Fitting an antibody to the β-sheet of NapD

A β-sheet is an awkward surface to grip. It offers few deep pockets, and its oily side chains often lie beside polar and charged ones, so a binder must cover the former without stranding the latter away from water. Here the sheet belonged to the chaperone NapD from Alphaproteobacteria, and the binder was an antibody Fv. All structures and binding effects below were computed, and it would take experiments to confirm them.

Target: MARELHISSLVVHARPEAADAIRPAMARLPGIEIHGEANGKFVLTLETESEQTIVDHLNTISLLDGVLAATLVFHHVEELTEAE

Starting design: VH: QVQLVESGGGVVRPGRSLRLSCAASGFTFSDYQMNWVRQAPGKGLEWVAYISSDGSEKYYRDSVKGRFTISRDDSKNTLYLQMNSLRTEDTAVYYCARLLDVLDLDGENPENDYVWGLGTTVTVSS VL: DIVMTQSPLSLSVTPGEPASISCRSSQSLLSEKLIIELDWYLQKPGHSPQLLIYLAILRLSGVPDRFSGSGSGTEYTLKISRVEAEDVGVYYCMQKLEYPLTFGQGTKLEIK

In silico complex, binder last:
């Protein structure tokens, strides 16, 4: 079965005073990198092996205390196949 | 509440100079990058110049490089455009604007992230 | 410079019917942060431009949900599901991936 690589980006909007707690919580999620942050707003990239993991991460982030919104803004899927 | 007001437009002959001002209120001006955008009569929007929040980076469209200088005075909450060697093709309404960057969004007041002034008219005519 | 090409340049729509405006860029607008640096503006007659959609798909607070943005790569679309009289004006796409920032030519929307 072909493996999939999902490359995504998220914009997270949070209360500024909650940023210090939210940042490490998001950074611990598998495949997440934080590429920018200001005034409670975060730009994240996410590499996963399935679409379900993207949904799970969005849900986890949305439930963090102080997060007002988490939105998927880009999603690309590549199939990974081995060369013969 | 968040407001940008341009001034300094007028009618001038080619080769002359004008300085446009943009007075900002209702937000912490020093936190934000600023732009000038112009619109010739009956034409579309055209970006002119950019200045970063700390003033260390400035960009210009090619047709105004060497003639126009963008600057800011954060103590007066004012953006400037010094326009030298004006040409007839510079005739336009000039807007100052905060153009959205994801990292510049206010956490609790997103409407404050996108502000355009009312414009000031520059006419360069012989 | 990134060239932005809009179509159609003029659109006449019966109230209550959908409208669709296309914007093509001369190169991908995807940044290194995987953000599509494409905004949509409306300039109503006699007014300054106002932002409707940013990052290709995000609606600014207060913009009605009948407006939606989509697209990727070099092709982007603004849709209005049911046109209302207040939607009249000129629509612009703008790329902010690189300087100089550039706008499409504009699409004038009128009511039939």
């Amino acid at each position: 079965m072909a493996r999939e690589l999902h490359i995504s980006s998220l914009v997270v909007h949070a209360r500024p005073e909650a940023a210090d707690a939210i940042r490490p919580a998001m950074a611990r999620l598998p495949g997440i990198e934080i590429h920018g942050e200001a005034n409670g707003k975060f730009v994240l990239t996410l590499e996963t092996e399935s679409e379900q993991t993207i949904v799970d991460h969005l849900n986890t982030i949305s439930l963090l205390d102080g997060v007002l919104a988490a939105t998927l803004v880009f999603h690309h899927v590549e199939e990974l196949t081995e060369a013969e | 509440q968040v407001q940008l007001v341009e001034s300094g437009g007028g009618v001038v002959r080619p080769g002359r100079s004008l300085r446009l001002s943009c007075a900002a209120s209702g937000f912490t001006f020093s936190d934000y990058q600023m732009n000038w955008v112009r619109q010739a009569p009956g034409k579309g929007l055209e970006w002119v110049a950019y200045i970063s929040s700390d003033g260390s980076e400035k960009y210009y469209r090619d047709s105004v490089k060497g003639r126009f200088t963008i600057s800011r005075d954060d103590s007066k909450n004012t953006l400037y455009l010094q326009m030298n060697s004006l040409r007839t093709e510079d005739t336009a309404v000039y807007y100052c604007a905060r153009l959205l960057d994801v990292l510049d969004l206010d956490g609790e007041n997103p409407e404050n992230d996108y502000v355009w002034g009312l414009g000031t008219t520059v006419t360069v005519s012989s | 410079d990134i060239v932005m090409t809009q179509s159609p340049l003029s659109l006449s729509v019966t109230p209550g019917e959908p409208a669709s405006i296309s914007c093509r860029s001369s190169q991908s607008l995807l940044s290194e942060k995987l953000i599509i640096e494409l905004d949509w503006y409306l300039q109503k007659p006699g007014h300054s431009p106002q932002l409707l959609i940013y990052l290709a798909i995000l609606r600014l607070s207060g913009v009605p949900d009948r407006f939606s943005g989509s697209g990727s790569g070099t092709e982007y679309t603004l849709k209005i599901s049911r046109v209302e009289a207040e939607d009249v004006g000129v629509y612009y796409c703008m790329q902010k991936l690189e300087y100089p920032l550039t706008f499409g030519q504009g699409t004038k929307l009128e009511i039939k």

Antibody residues are marked VH or VL and numbered sequentially along each chain, not by an antibody scheme. The starting design met NapD through CDR-H3, CDR-L1 and CDR-L2. Each trial was built on the best design so far, called the baseline, and compared with it.

Trial 1. Introduced into the baseline, VL K33→Y produced no net change in predicted binding. The CDR-L1 lysine had rested against NapD H35 and V43, whereas tyrosine touched only H35. The position seemed to tolerate a ring, but the baseline kept lysine.

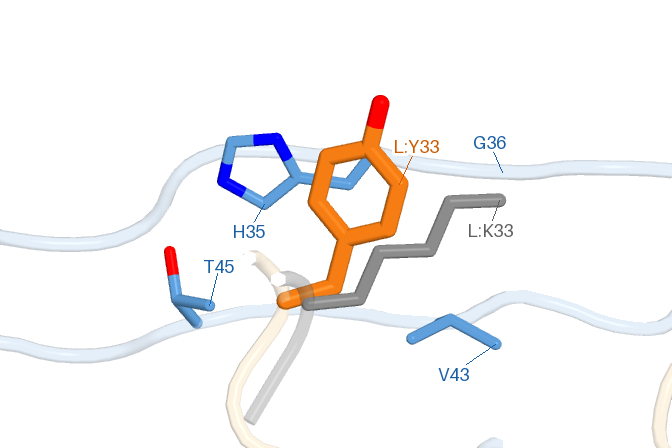
VL K33→Y near NapD H35 and V43, with the old side chain in gray, the new one in orange and target residues in blue. Only one of the repeated predictions is pictured each time, with dashes for its possible hydrogen bonds; the text goes by what most predictions agree on, which may be fewer bonds.

Trial 2. VH L103→R + VL L34→Q was flagged as probably far looser than the baseline and was discarded. The VH leucine had covered NapD G36 and E37, while the VL leucine lay against T45 and F74 and hydrogen-bonded through its backbone to S9. The variant could not be placed reliably on the target. Losing nonpolar packing was a plausible cause, though neither mutation could be singled out.

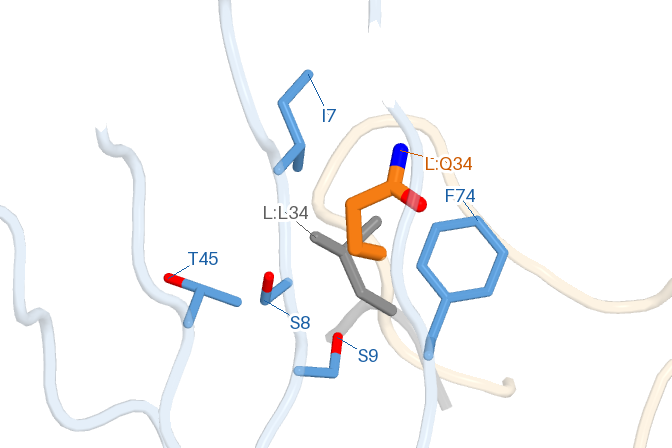
VL L34→Q near NapD S9, T45 and F74.

Trial 3. The VH D106→Q variant's predicted binding paralleled the baseline's, so aspartate stayed. That CDR-H3 residue had made a backbone hydrogen bond to NapD K41. Glutamine found no lasting contact, and the bond from VH G107 to NapD H13 also vanished, suggesting that these bonds contributed little.

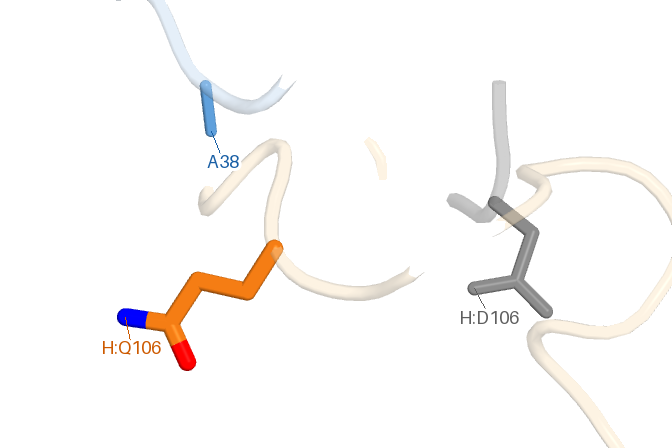
VH D106→Q near NapD A38, with the old binder overlaid on the new pose.

Trial 4. Computationally, the binder carrying VL I57→H bound comparably to the baseline. The CDR-L2 isoleucine had leaned on NapD V73, but histidine had no consistent partner. VH L105 also lost its hold on NapD K41, and VL L58 left T71. The contacts did not explain why these losses cost so little. Isoleucine was retained.

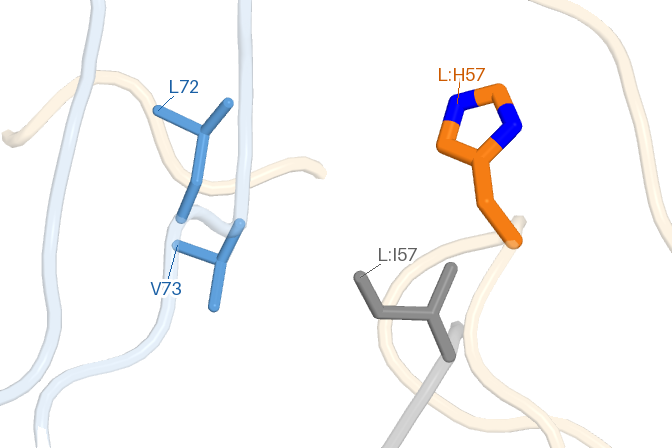
VL I57→H beside NapD L72 and V73.

Trial 5. VH G107→E + VL K33→R made the antibody bind better in the prediction. Glutamate lay against NapD H13, where glycine had made a backbone hydrogen bond, and arginine kept the V43 contact but not H35. Packing of VH L105 against NapD K41 and of VL L58 against T71 dropped away. Adding a side chain beside H13 may have helped, but neither mutation was tested alone. Both entered the baseline.

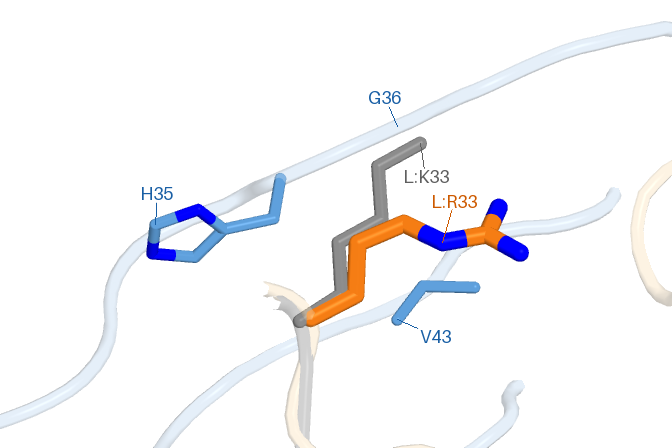
VL K33→R near NapD H35, G36 and V43.

Trial 6. Introduced into the new baseline, VH D106→K produced a loss in predicted binding and was dropped. Aspartate by now only grazed NapD K41, and lysine brushed N39 and K41. The packing lost in trial 5 returned, to no avail. Since neutral glutamine had been tolerated earlier, repulsion between the two lysines was a reasonable explanation.

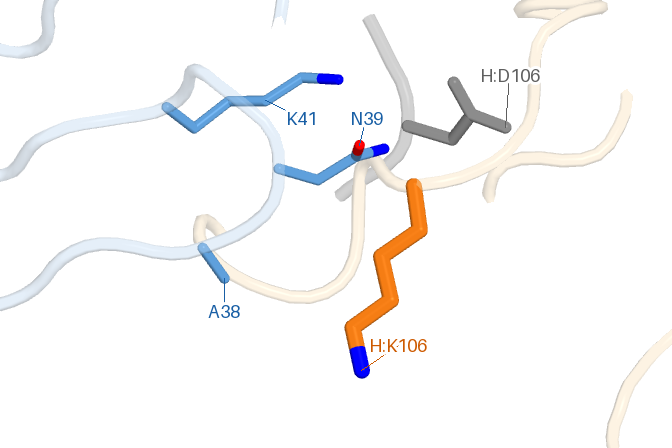
VH D106→K near NapD A38, N39 and K41, with the old binder overlaid on the new pose.

Trial 7. VL L30→N was flagged as probably much looser than the baseline. The CDR-L1 leucine had sat against the ring of NapD F74, and with asparagine no dependable binding arrangement emerged. A shorter, polar amide was presumably a poor partner for that aromatic surface. Leucine stayed.

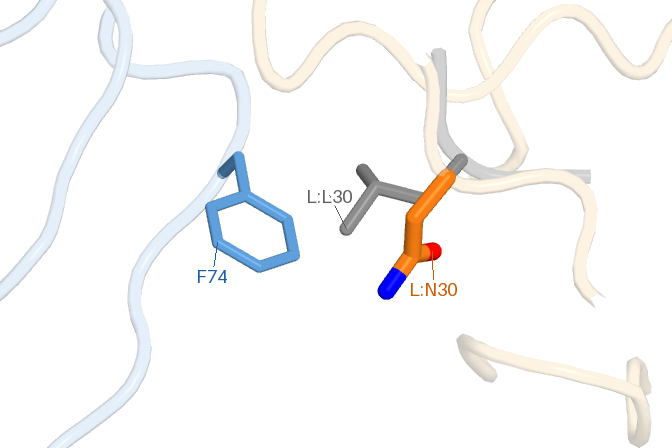
VL L30→N beside NapD F74.

Trial 8. The VL I57→F variant underperformed the baseline in predicted binding and was set aside. Isoleucine had fitted against NapD V73, which the larger phenylalanine scarcely reached. A new hydrogen bond from VL R33 to the backbone of NapD H35 did not compensate. Shape apparently mattered here as well as oiliness.

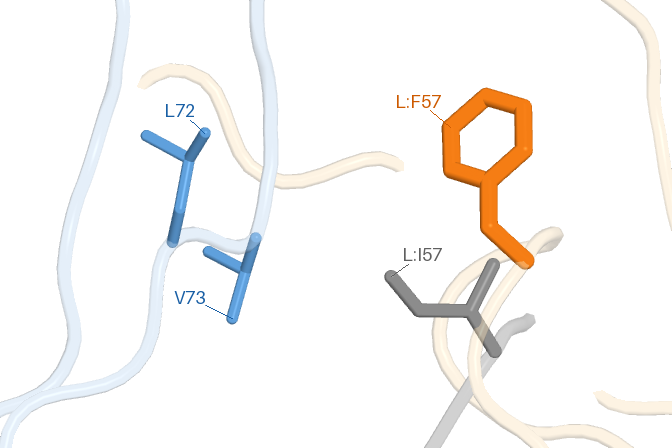
VL I57→F beside NapD L72 and V73.

Trial 9. Computationally, the binder carrying VL I35→L bound more favorably than the baseline and replaced it. Both isomers contacted NapD V43, but with leucine the neighboring VL L34 also reached NapD S8. Moving the side-chain branch farther from the backbone may have let CDR-L1 settle more snugly on the sheet.

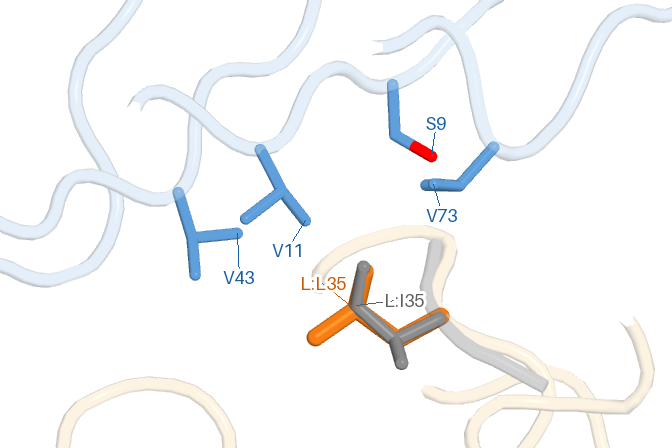
VL I35→L among NapD S9, V11, V43 and V73.

Trial 10. VH V102→I + VL L30→D made modelled binding far worse, and neither was kept. Isoleucine preserved valine's contact with NapD V11, but aspartate let go of F74. VH L103 also lost NapD F42, and VL L34 lost I7 and S8. Trial 7 made aspartate the likelier culprit, without clearing the VH mutation.

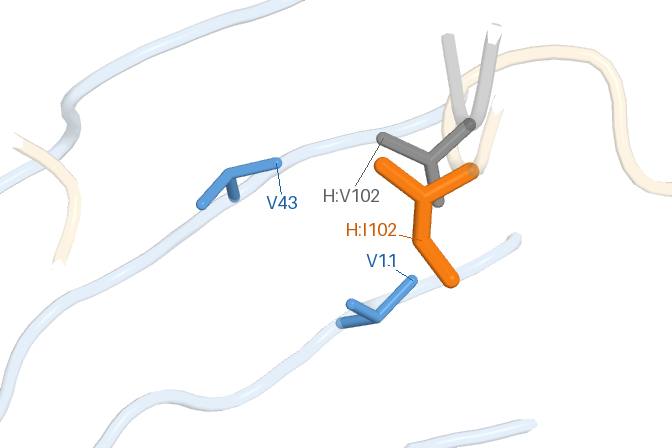
VH V102→I near NapD V11 and V43.

Trial 11. Introduced into the baseline, VL L30→M produced a large loss in predicted binding. Methionine still touched NapD F74, and only the contact between VL L34 and NapD S8 disappeared, which hardly explained so large a drop. Perhaps the branched leucine supported the loop in a way that a flexible chain could not. The baseline was unchanged.

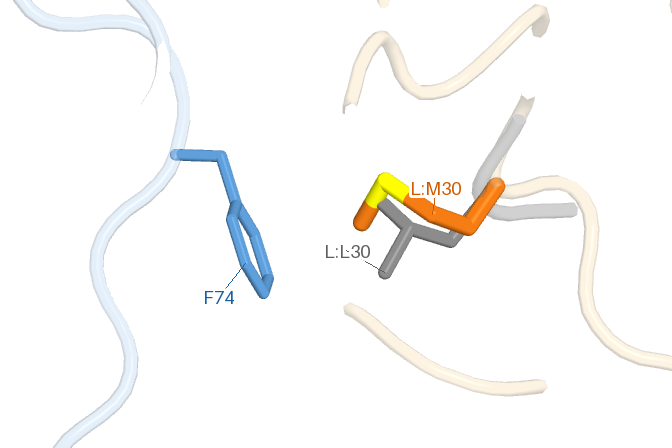
VL L30→M beside NapD F74.

Trial 12. VH L103→R + VL L35→E was flagged as probably far looser than the baseline and was rejected. The VH leucine had spanned NapD G36, E37, K41, F42 and V43, and the VL leucine shared V43. The variant had no convincing placement. Burying charges there was likely costly, though arginine at VH 103 was again not tested alone.

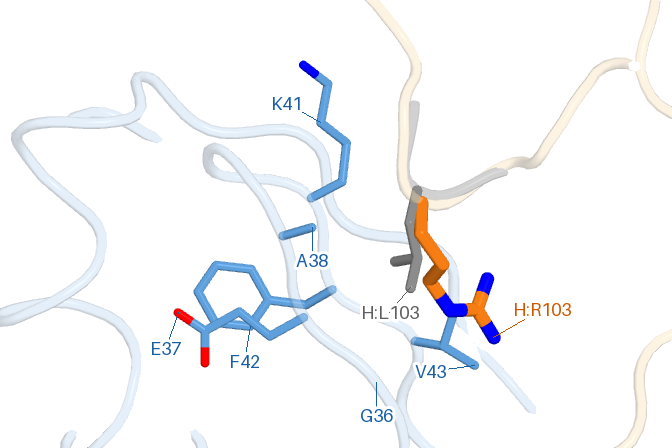
VH L103→R near NapD E37, K41 and V43, with the variant overlaid on the earlier design's pose.

Trial 13. The VH E107→M variant's expected binding matched the baseline's. Methionine lay against NapD H13 as glutamate had, while VL L34 slipped off NapD I7 and S8. In this design, covering the histidine did not seem to require a negative charge. Glutamate remained.

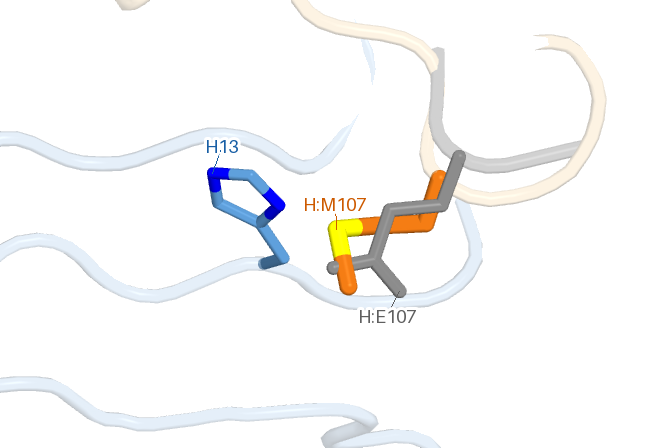
VH E107→M beside NapD H13.

Trial 14. Computationally, the binder carrying VH L103→F bound about as well as the baseline. Phenylalanine exchanged NapD F42 for A38 and added a backbone hydrogen bond to N39. VL R33 bonded to the backbone of NapD H35, but VL L34 lost I7 and S8. The gains and losses may have cancelled, and the mutation was not adopted.

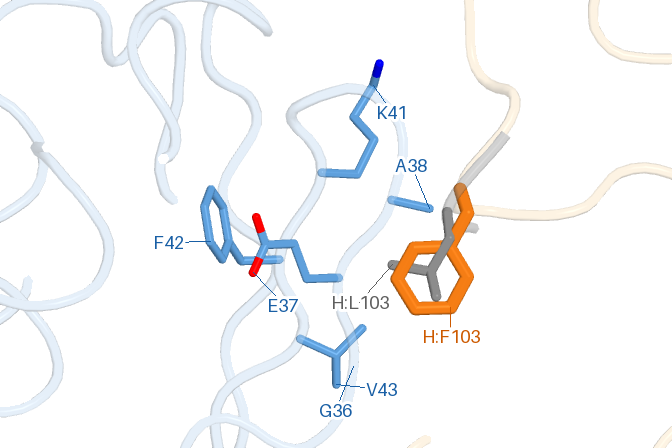
VH L103→F near NapD G36, E37, A38 and K41.

Trial 15. VL E32→K + VL R33→F made the antibody a worse predicted binder, and both were dropped. VL position 32 had no stable contact before or after, and phenylalanine met NapD H35 just as arginine had. The contacts therefore neither explained the loss nor showed which mutation caused it.

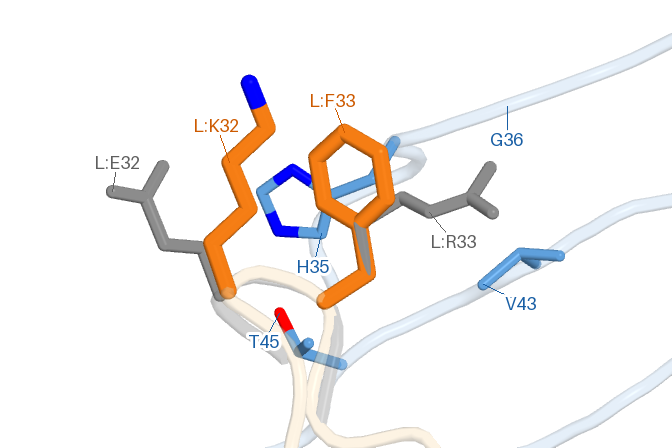
VL E32→K + VL R33→F with NapD H35, G36, V43 and T45.

Trial 16. Introduced into the baseline, VH L103→V produced a gain in predicted binding and was carried forward. Valine gave up NapD G36, F42 and V43, kept E37 and K41, and added A38. Meanwhile, VH E107 formed a salt bridge with NapD K41. The smaller side chain may have let CDR-H3 shift enough to pair those charges.

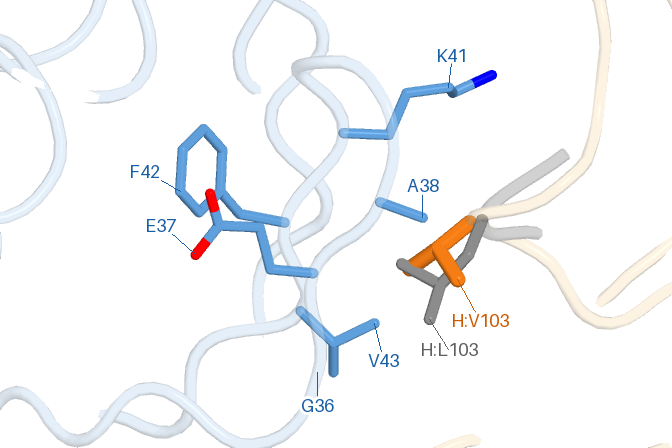
VH L103→V near NapD E37, A38, K41 and V43.

Trial 17. VL L35→M was flagged as probably looser than the baseline, so leucine stayed. Methionine extended beyond NapD V43 to V11 and V73, but the backbone hydrogen bond from VH L105 to NapD K41 was lost. The longer chain may have touched more of the sheet at the price of nudging CDR-H3 aside.

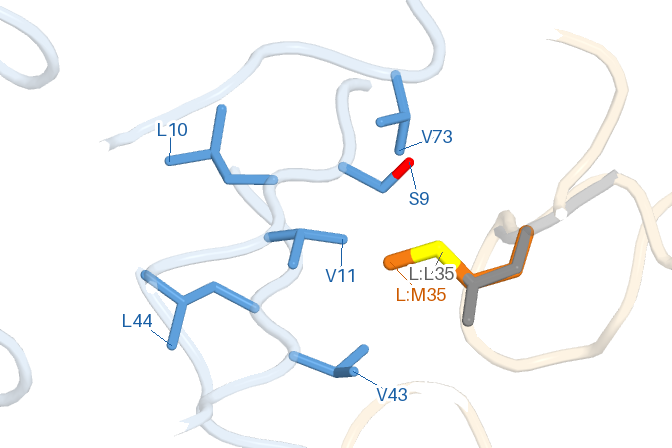
VL L35→M among NapD V11, V43 and V73.

Trial 18. The VL I57→H variant, made this time on the updated baseline, underperformed it in predicted binding and was not kept. Histidine maintained the contact with NapD V73 and added a hydrogen bond to its backbone, so the contacts gave no clear reason for the loss. The same mutation had been neutral in trial 4, suggesting that its cost depended on the surrounding interface.

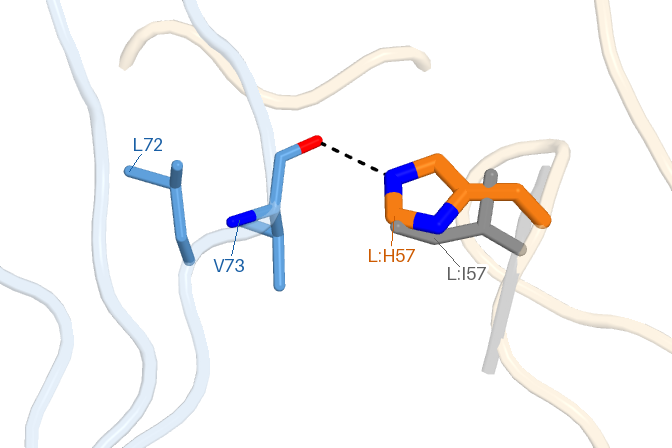
VL I57→H beside NapD L72 and V73.

The best design was the one from trial 16, which carried VH L103→V + VH G107→E + VL K33→R + VL I35→L. It was predicted to bind far better than the starting design, and its interface was modelled with confidence.

Final design: VH: QVQLVESGGGVVRPGRSLRLSCAASGFTFSDYQMNWVRQAPGKGLEWVAYISSDGSEKYYRDSVKGRFTISRDDSKNTLYLQMNSLRTEDTAVYYCARLLDVVDLDEENPENDYVWGLGTTVTVSS VL: DIVMTQSPLSLSVTPGEPASISCRSSQSLLSERLLIELDWYLQKPGHSPQLLIYLAILRLSGVPDRFSGSGSGTEYTLKISRVEAEDVGVYYCMQKLEYPLTFGQGTKLEIK

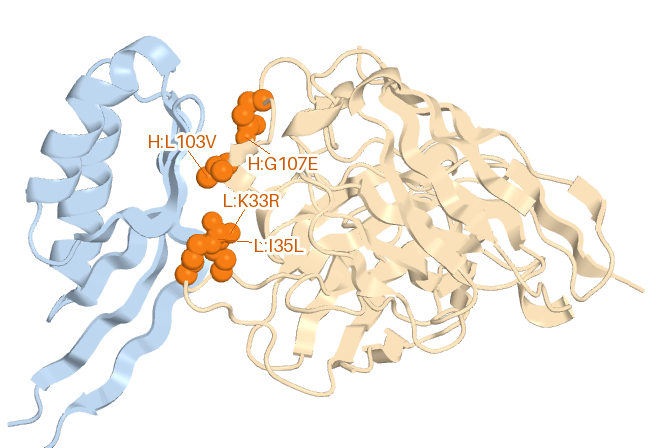
The final complex, with NapD in pale blue, the antibody in pale orange and the side chains that differ from the start as orange spheres.

What NapD wanted, according to these predictions, was mainly branched, nonpolar side chains fitted to its sheet. In VL, that meant leucine at 30 against NapD F74, leucine at 35 against V43, and isoleucine at 57, joined by VL L58, against V73. VL L34 covered NapD I7, T45 and F74 and bonded through its backbone to S9, while VH V102 covered V11, although neither antibody residue was varied alone.

At the more polar part of the site, the predictions favored a compact valine at VH 103, with glutamate at VH 107 lying against NapD H13 and pairing with K41. VH L105 added a backbone hydrogen bond to that same lysine. Arginine at VL 33 sat over NapD H35 and V43, but its own contribution remained uncertain.

The predictions disfavored polar or charged replacements for the CDR-L1 leucines, lysine at VH 106 and, in the later designs, rings at VL 57. Even methionine was a poor substitute for leucine at VL 30 and 35. On this surface, a side chain's shape seemed a better guide than how much of the target it touched.